# Substitutions in a nanobody designed against a DUF4062 domain-containing protein

The target is a DUF4062 domain-containing protein from Gammaproteobacteria.

Target sequence: MKVFISSLISGMEAERAVVKQAIELLGHQAIMAEDFGARASSPQVACLNGVREADLVILVLGPRYGAKQAGGVSATHEEVHEARNRKPLLMFVQSGMEAEPDQADLIREIGNW

Starting nanobody, numbered sequentially: QVQLVESGGGLVQAGGSLRLSCAASGSISSDNTMGWYRQAPGKERELVAAITSGGNTFYADSVKGRFTISRDNAKNTVYLQMNSLKPEDTAVYYCNFNGFPNLILINGRGGYWGKGTPVTVSS

Predicted starting complex, target first:
Amino acid sequence: MKVFISSLISGMEAERAVVKQAIELLGHQAIMAEDFGARASSPQVACLNGVREADLVILVLGPRYGAKQAGGVSATHEEVHEARNRKPLLMFVQSGMEAEPDQADLIREIGNW
Amino acid sequence: QVQLVESGGGLVQAGGSLRLSCAASGSISSDNTMGWYRQAPGKERELVAAITSGGNTFYADSVKGRFTISRDNAKNTVYLQMNSLKPEDTAVYYCNFNGFPNLILINGRGGYWGKGTPVTVSS
């Protein structure tokens, strides 16, 4: 199956790599923004299409929320909204860290689903 | 493939205690995170407690101070000591494991879950 990895990329490279390796070890395909080449579509559109293509979304949340996009939420938050009620979603939170306010709000939002 | 065996559930009076165990076997990494989740009738499954192989713990607010998670890394076994049990702790308790040493699974929607071990707390 195809699995989209949703997380902030900067500062989460090691976590994203470990999750990618686990998906591939199980014989599945990881869909990641780092693997998108130069394309006609925007990075935002490519990521949302990646969510729509996936059979499962794995969300990985560290302490930082990320930069807000034009819609007022981070890229990760947009991807979560795209997946809601459409794709199975597994949420992982990095242990031992304090989330900044917007990230804590995101974690709480998904935890109430 | 990984196999999980939960045990230790049962019927207990409010204020009582139970100790749950979950042994993981099969092809598992030495660096992993194990957790206990519960699902009461008509409710969504919720994280109760988790522990990393490095010993970092997480507890849901509803169980802090009453429940203690621990693990035996040599046996890949996680334990949940449940004290001062309340009727609202009544649920089927499931363990889960992941191969990520620093990531705690919070939302388990859409995953595979075993039979679990039922816990009933009578008032």
């Amino acid at each position: 199956m195809k699995v989209f990895i949703s997380s902030l990329i900067s500062g989460m490279e090691a976590e994203r790599a470990v999750v990618k390796q686990a998906i591939e070890l199980l014989g599945h395909q990881a869909i990641m923004a780092e693997d998108f080449g130069a394309r006609a579509s925007s990075p935002q559109v490519a990521c949302l299409n990646g969510v729509r293509e996936a059979d499962l979304v794995i969300l990985v949340l560290g302490p930082r929320y990320g930069a807000k996009q034009a819609g007022g939420v981070s890229a990760t938050h947009e991807e979560v909204h795209e997946a809601r009620n459409r794709k199975p979603l597994l949420m992982f939170v990095q242990s031992g860290m304090e989330a900044e306010p917007d990230q804590a709000d995101l974690i709480r939002e998904i935890g109430n689903w | 493939q990984v196999q999980l065996v939960e045990s230790g559930g049962g019927l207990v009076q409010a204020g009582g205690s139970l100790r749950l165990s979950c042994a993981a076997s099969g092809s598992i990494s030495s660096d992993n995170t194990m957790g206990w989740y519960r699902q009461a009738p008509g409710k969504e499954r919720e994280l109760v407690a988790a522990i990393t192989s490095g010993g970092n713990t997480f507890y849901a607010d509803s169980v802090k101070g009453r429940f203690t998670i621990s693990r035996d890394n040599a046996k890949n076994t996680v334990y949940l000591q449940m004290n001062s049990l309340k009727p609202e702790d009544t649920a089927v308790y499931y363990c889960n494991f992941n191969g990520f040493p620093n990531l705690i699974l919070i939302n388990g929607r859409g995953g595979y879950w075993g039979k679990g071990t039922p816990v009933t707390v009578s008032s």

All structures and binding changes described here are computed predictions rather than experimental observations.

1. The first mutant carries p.Leu103Val in the nanobody's CDR3 loop, where leucine rests against target Val60, Phe92 and Gln94. The substitution is predicted to be severely damaging, so the starting design remains the parent sequence. The mutant cannot be placed reliably on the target. Valine is one carbon shorter and probably cannot span the surface that leucine covers.

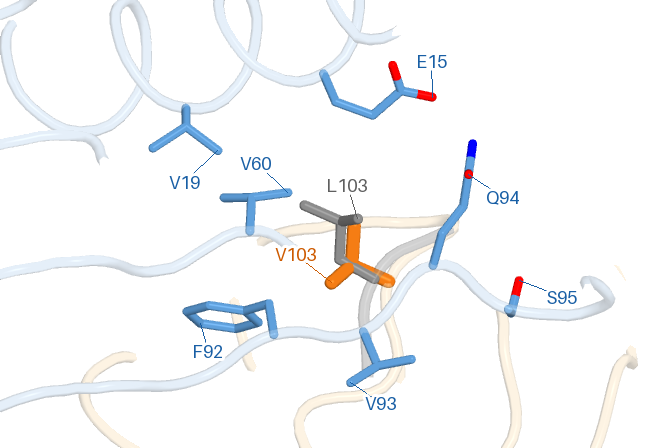
The p.Leu103Val mutant overlaid on the parent pose, with the old side chain gray, the new one orange and target residues, including Val60, Phe92 and Gln94, blue. Throughout, dashed lines are the polar contacts of just the one model drawn; the text goes by what most predictions agree on, which may be fewer bonds.

2. Binder Ile104 forms a main-chain hydrogen bond with target Val93 and leans on Ser95. With p.Ile104Trp, the modelled interaction gets much weaker, and isoleucine stays. No dependable binding geometry emerges. The bulky indole may keep the two backbones from approaching closely enough to pair.

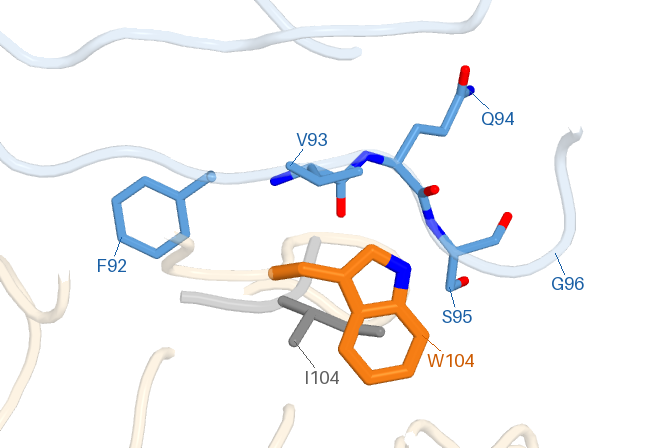
The p.Ile104Trp mutant overlaid on the parent pose beside target residues Phe92 to Gly96.

3. The substitution p.Ile104Leu exchanges the same isoleucine, next to target Val93 and Ser95, for its isomer. This mutant underperforms in silico and is set aside. Leucine keeps both contacts, although binder Leu105 loses touch with target Leu90. Isoleucine branches at the β-carbon, which favors an extended backbone, so it may be better suited to lying along a target strand.

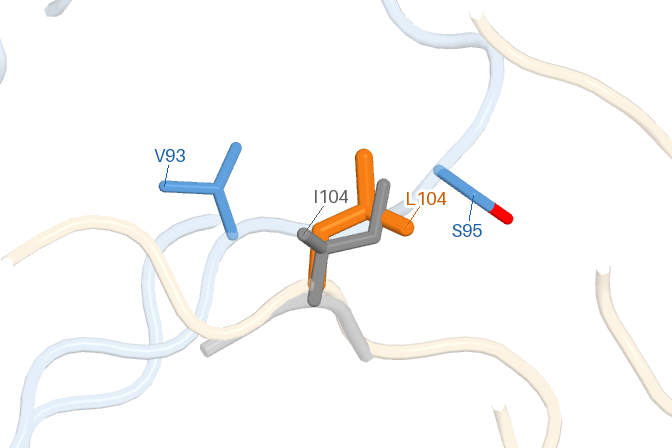
The p.Ile104Leu substitution with target Val93 and Ser95.

4. In p.Asn98Tyr, an aromatic ring replaces a small amide that lies against target Phe92. The calculation favors this mutant, which becomes the parent sequence. Tyr98 still contacts Phe92, plausibly offering it a broader nonpolar face. Elsewhere, binder Asn107 gains packing against target Ile110 and a hydrogen bond to its backbone, while binder Asn102 loses a hydrogen bond to target Glu15 and binder Leu105 parts from target Leu90. The benefit may therefore involve a wider adjustment of the loop.

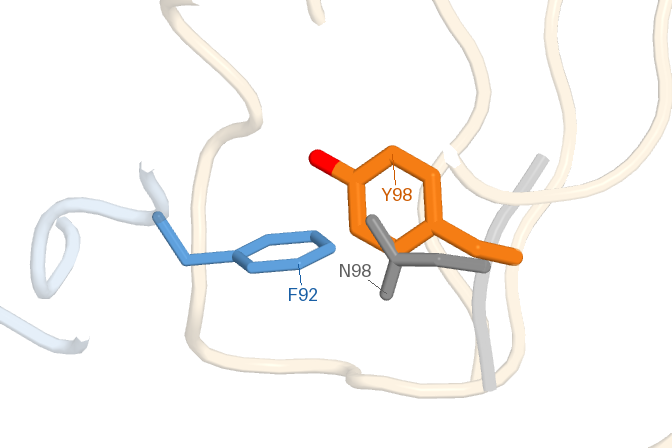
The p.Asn98Tyr substitution with target Phe92.

5. The next mutant combines p.Asn107Met and p.Arg109Asp. Binder Asn107 touches target Met91 and Ile110 and hydrogen-bonds to the backbone of each, whereas Arg109 only grazes target Leu90. The pair is predicted to be advantageous, and both substitutions join Tyr98 in the parent sequence. Met107 gives up the hydrogen bond to Ile110, keeps the other contacts and also reaches target Leu89; Asp109 stays peripheral. A flexible nonpolar side chain seems well matched to this hydrophobic patch, but the contributions of the two substitutions cannot be separated.

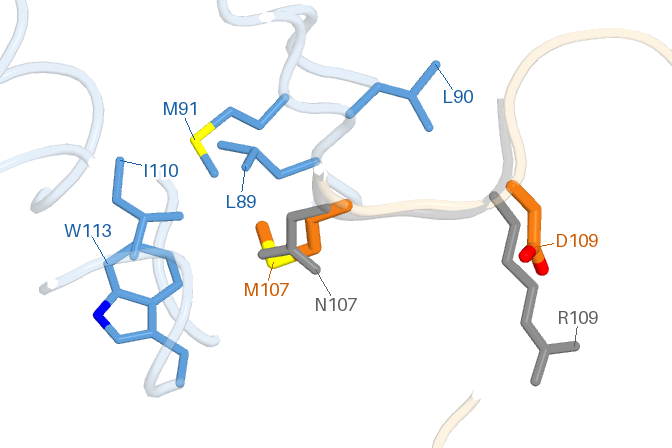
The p.Asn107Met and p.Arg109Asp substitutions with target Leu89, Leu90, Met91, Ile110 and Trp113.

6. Two binder residues that contact target Phe92 change together in p.Tyr98Val and p.Leu105Tyr. The combination is strongly disfavored by the calculation and is dropped. No credible complex is obtained. Valine may cover too little of Phe92, tyrosine may crowd it at position 105, or both effects may apply.

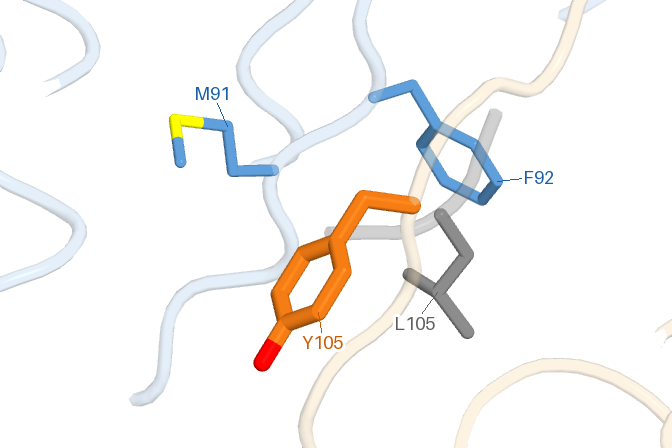
The p.Leu105Tyr substitution overlaid on the parent pose near target Met91 and Phe92.

7. In CDR2, p.Thr52Ile alters a residue that only brushes target Ser95. The modelled interaction gets weaker, so threonine is retained. Ile52 makes the same marginal contact, and binder Leu103 gains one with target Glu15. These contacts do not explain the decline.

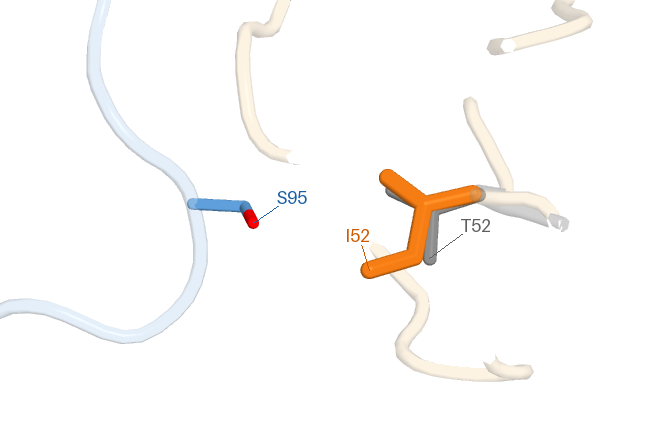
The p.Thr52Ile substitution with target Ser95.

8. This mutant pairs p.Thr52His with p.Ile106Gln. Binder Thr52 sits at the fringe by target Ser95, while Ile106 lies against target Met91 and Val93 and shares a main-chain hydrogen bond with Met91. In silico the mutant underperforms by a wide margin, and neither substitution is kept. Its position on the target is uncertain. A polar amide between two hydrophobic side chains is a likely liability, although the histidine may also contribute.

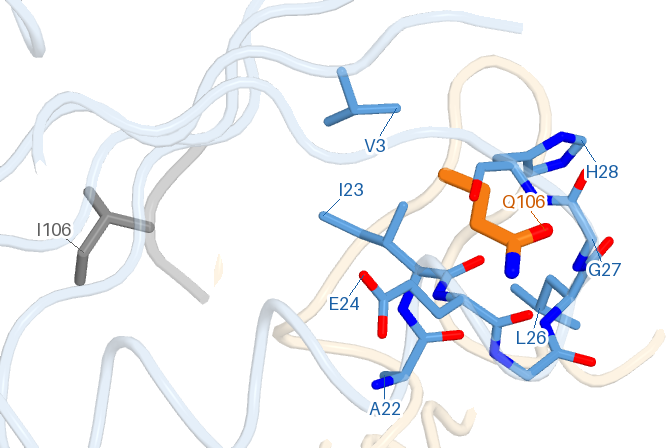
The p.Ile106Gln substitution overlaid on the parent pose, with target Val3 and Ala22 to His28.

9. The substitution p.Leu105Pro replaces a leucine that abuts target Phe92. It is predicted to be highly damaging, and the parent sequence stands. The model finds no convincing arrangement for the complex. Proline shortens the side chain's reach and restricts the backbone, which probably disturbs the strand pairing made by binder residues 104 and 106 on either side.

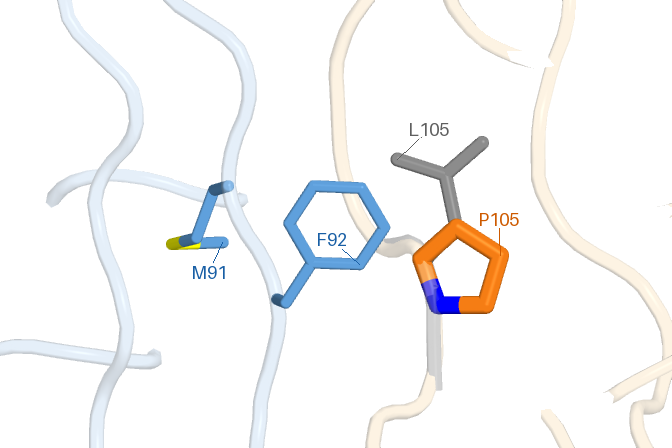
The p.Leu105Pro substitution with target Met91 and Phe92.

10. With p.Asp109Asn, the binder loses a negative charge at a position in glancing contact with target Leu90. The substitution is predicted to be tolerated, with essentially no change, and the parent sequence keeps aspartate. Asn109 is just as loosely engaged. The charge thus appears unimportant, which is consistent with Met107 driving the gain in mutant 5, though removing arginine could also have helped.

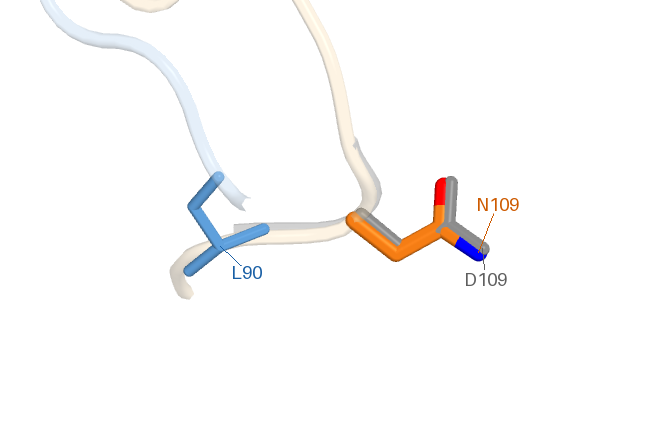
The p.Asp109Asn substitution with target Leu90.

11. The substitution p.Ile104Val trims one carbon from the binder residue that pairs with target Val93 and touches Ser95. The calculation disfavors it, and it is not carried forward. Valine preserves both contacts as well as β-branching. Branching alone therefore seems insufficient, and the extra carbon of isoleucine may give a closer fit.

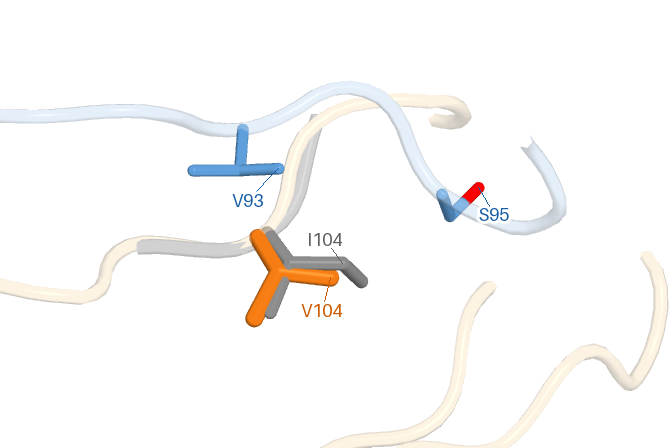
The p.Ile104Val substitution with target Val93 and Ser95.

12. Next, p.Ile104Trp is made in the parent sequence that now contains Tyr98, Met107 and Asp109, where Ile104 still meets target Val93 and Ser95. The modelled interaction again gets far weaker, and the mutant is discarded. As with mutant 2, no trustworthy placement is found, suggesting that the changes elsewhere in the loop do not make room for an indole.

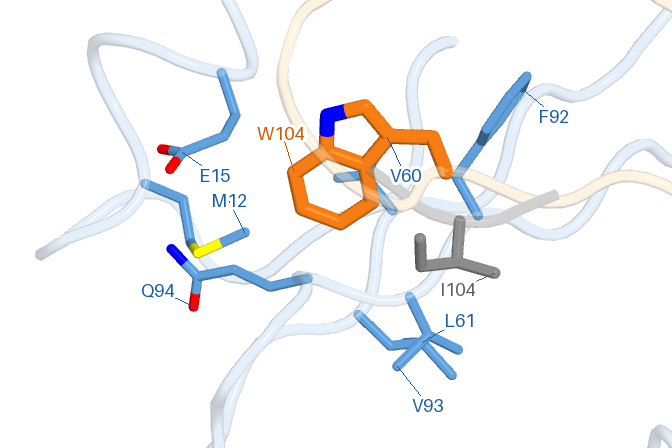
The p.Ile104Trp mutant overlaid on the parent pose, with target residues including Glu15, Val60, Phe92 and Val93.

13. In p.Gly108Tyr, a large side chain is added where the binder only skims target Leu89 and Leu90. The predicted damage is severe, so glycine remains. The mutant has no well-defined binding mode. Glycine can adopt backbone angles and occupy tight spaces that other residues cannot, so it may matter here despite making little contact.

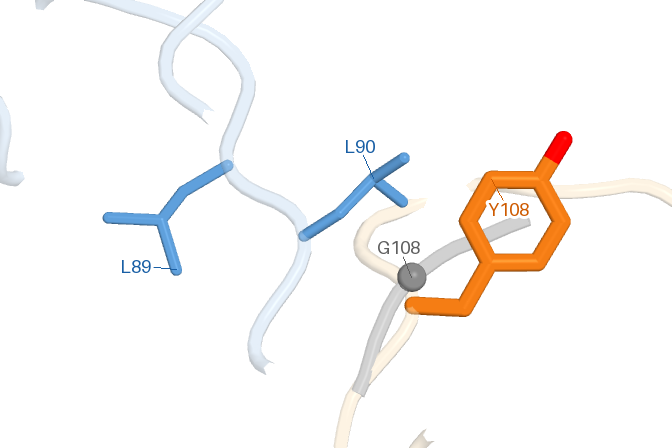
The p.Gly108Tyr substitution with target Leu89 and Leu90.

14. The substitution p.Leu105His puts an imidazole in place of the leucine beside target Phe92. This mutant greatly underperforms in silico and is rejected. His105 still lies against Phe92, so the presence of a contact does not account for the result. The likely difference is its quality, since histidine is polar and costly to bury without a hydrogen-bond partner.

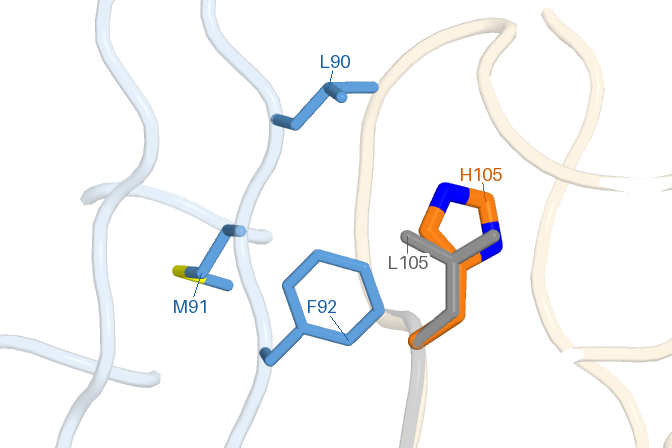
The p.Leu105His substitution with target Leu90, Met91 and Phe92.

15. Here p.Tyr98Trp enlarges the binder ring that contacts target Phe92, and p.Asp109Asn changes the outlying residue near target Leu90. The calculation heavily disfavors the pair, leaving the parent sequence unchanged. No reliable complex is predicted. Because p.Asp109Asn alone is tolerated in mutant 10, tryptophan is the probable cause, perhaps being too large for the space that tyrosine fills.

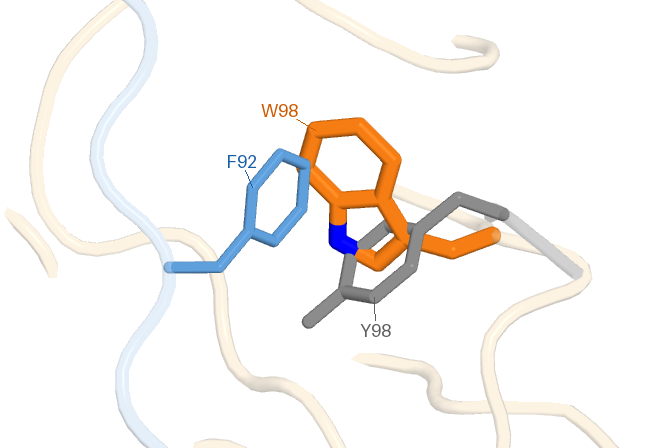
The p.Tyr98Trp substitution with target Phe92.

16. With p.Ile104Phe, a phenyl ring takes the place of the branched side chain next to target Val93 and Ser95. The substitution is predicted to be damaging, and isoleucine is kept. Phe104 maintains the main-chain hydrogen bond and the Ser95 contact. Taken with leucine, valine and tryptophan, this suggests that the position responds to precise shape more than to hydrophobicity alone.

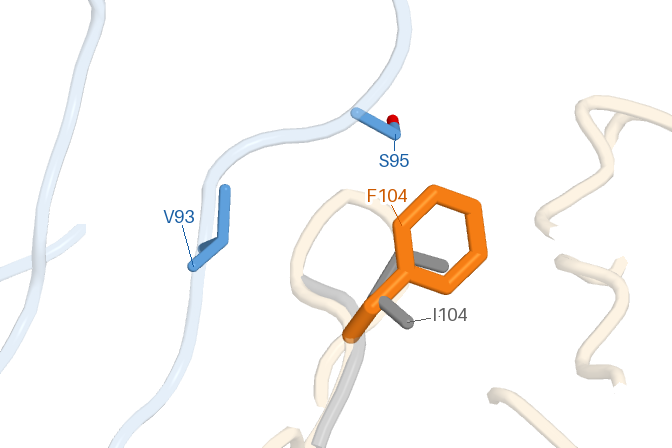
The p.Ile104Phe substitution with target Val93 and Ser95.

17. The substitutions p.Gly99Trp and p.Leu105Ile change a glycine that scarcely reaches target Val18 and the leucine that rests on target Phe92. A much weaker modelled interaction results, and neither is adopted. The mutant's placement is too uncertain to assign contacts. Tryptophan may distort the loop, or isoleucine may fit Phe92 poorly, but neither is tested alone.

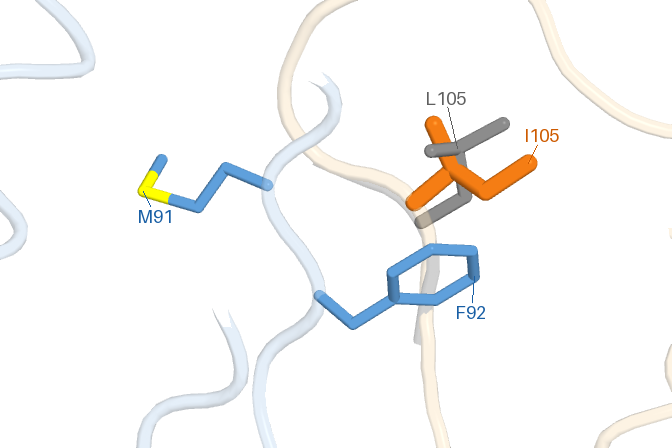
The p.Leu105Ile substitution with target Met91 and Phe92.

The best design overall is mutant 5, which carries p.Asn98Tyr, p.Asn107Met and p.Arg109Asp. It far outperforms the starting nanobody in silico, and its interface is predicted with moderate confidence.

Final sequence: QVQLVESGGGLVQAGGSLRLSCAASGSISSDNTMGWYRQAPGKERELVAAITSGGNTFYADSVKGRFTISRDNAKNTVYLQMNSLKPEDTAVYYCNFYGFPNLILIMGDGGYWGKGTPVTVSS

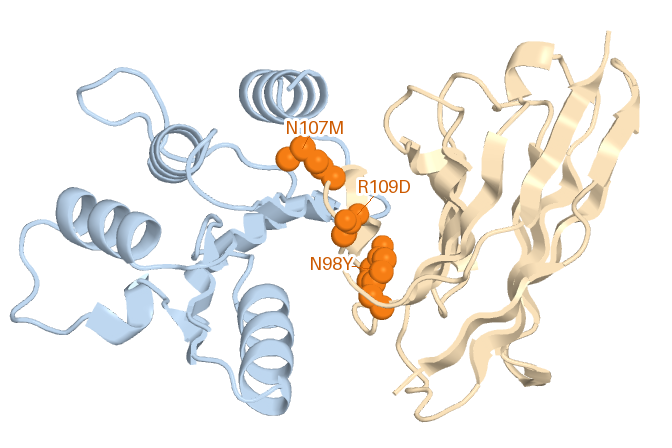
The final complex, with the target pale blue, the binder pale orange and the side chains introduced by p.Asn98Tyr, p.Asn107Met and p.Arg109Asp as orange spheres.

For this target, the predictions favor a CDR3 that runs alongside a target strand and covers the hydrophobic surface around it. Binder Asn102 makes a main-chain hydrogen bond with target Ser95, Ile104 with Val93, and Ile106 and Met107 with Met91. Target Phe92 is surrounded by binder Tyr98, Phe100, Leu103 and Leu105. Phe100, which is never varied, also reaches Val18, Val19 and Ala22 on a target helix.

Among the side chains tried, the calculation prefers tyrosine at binder position 98, leucine at 103 and 105, isoleucine at 104 and threonine at 52. Isoleucine at 106 and methionine at 107 also appear suitable, on the evidence of double mutants, while position 109 accepts aspartate or asparagine. The predictions argue against shortening Leu103, reshaping Ile104, placing proline or histidine at 105, and adding bulk at Gly108. With less certainty, they also discourage tryptophan at 98 or 99 and a polar side chain at 106.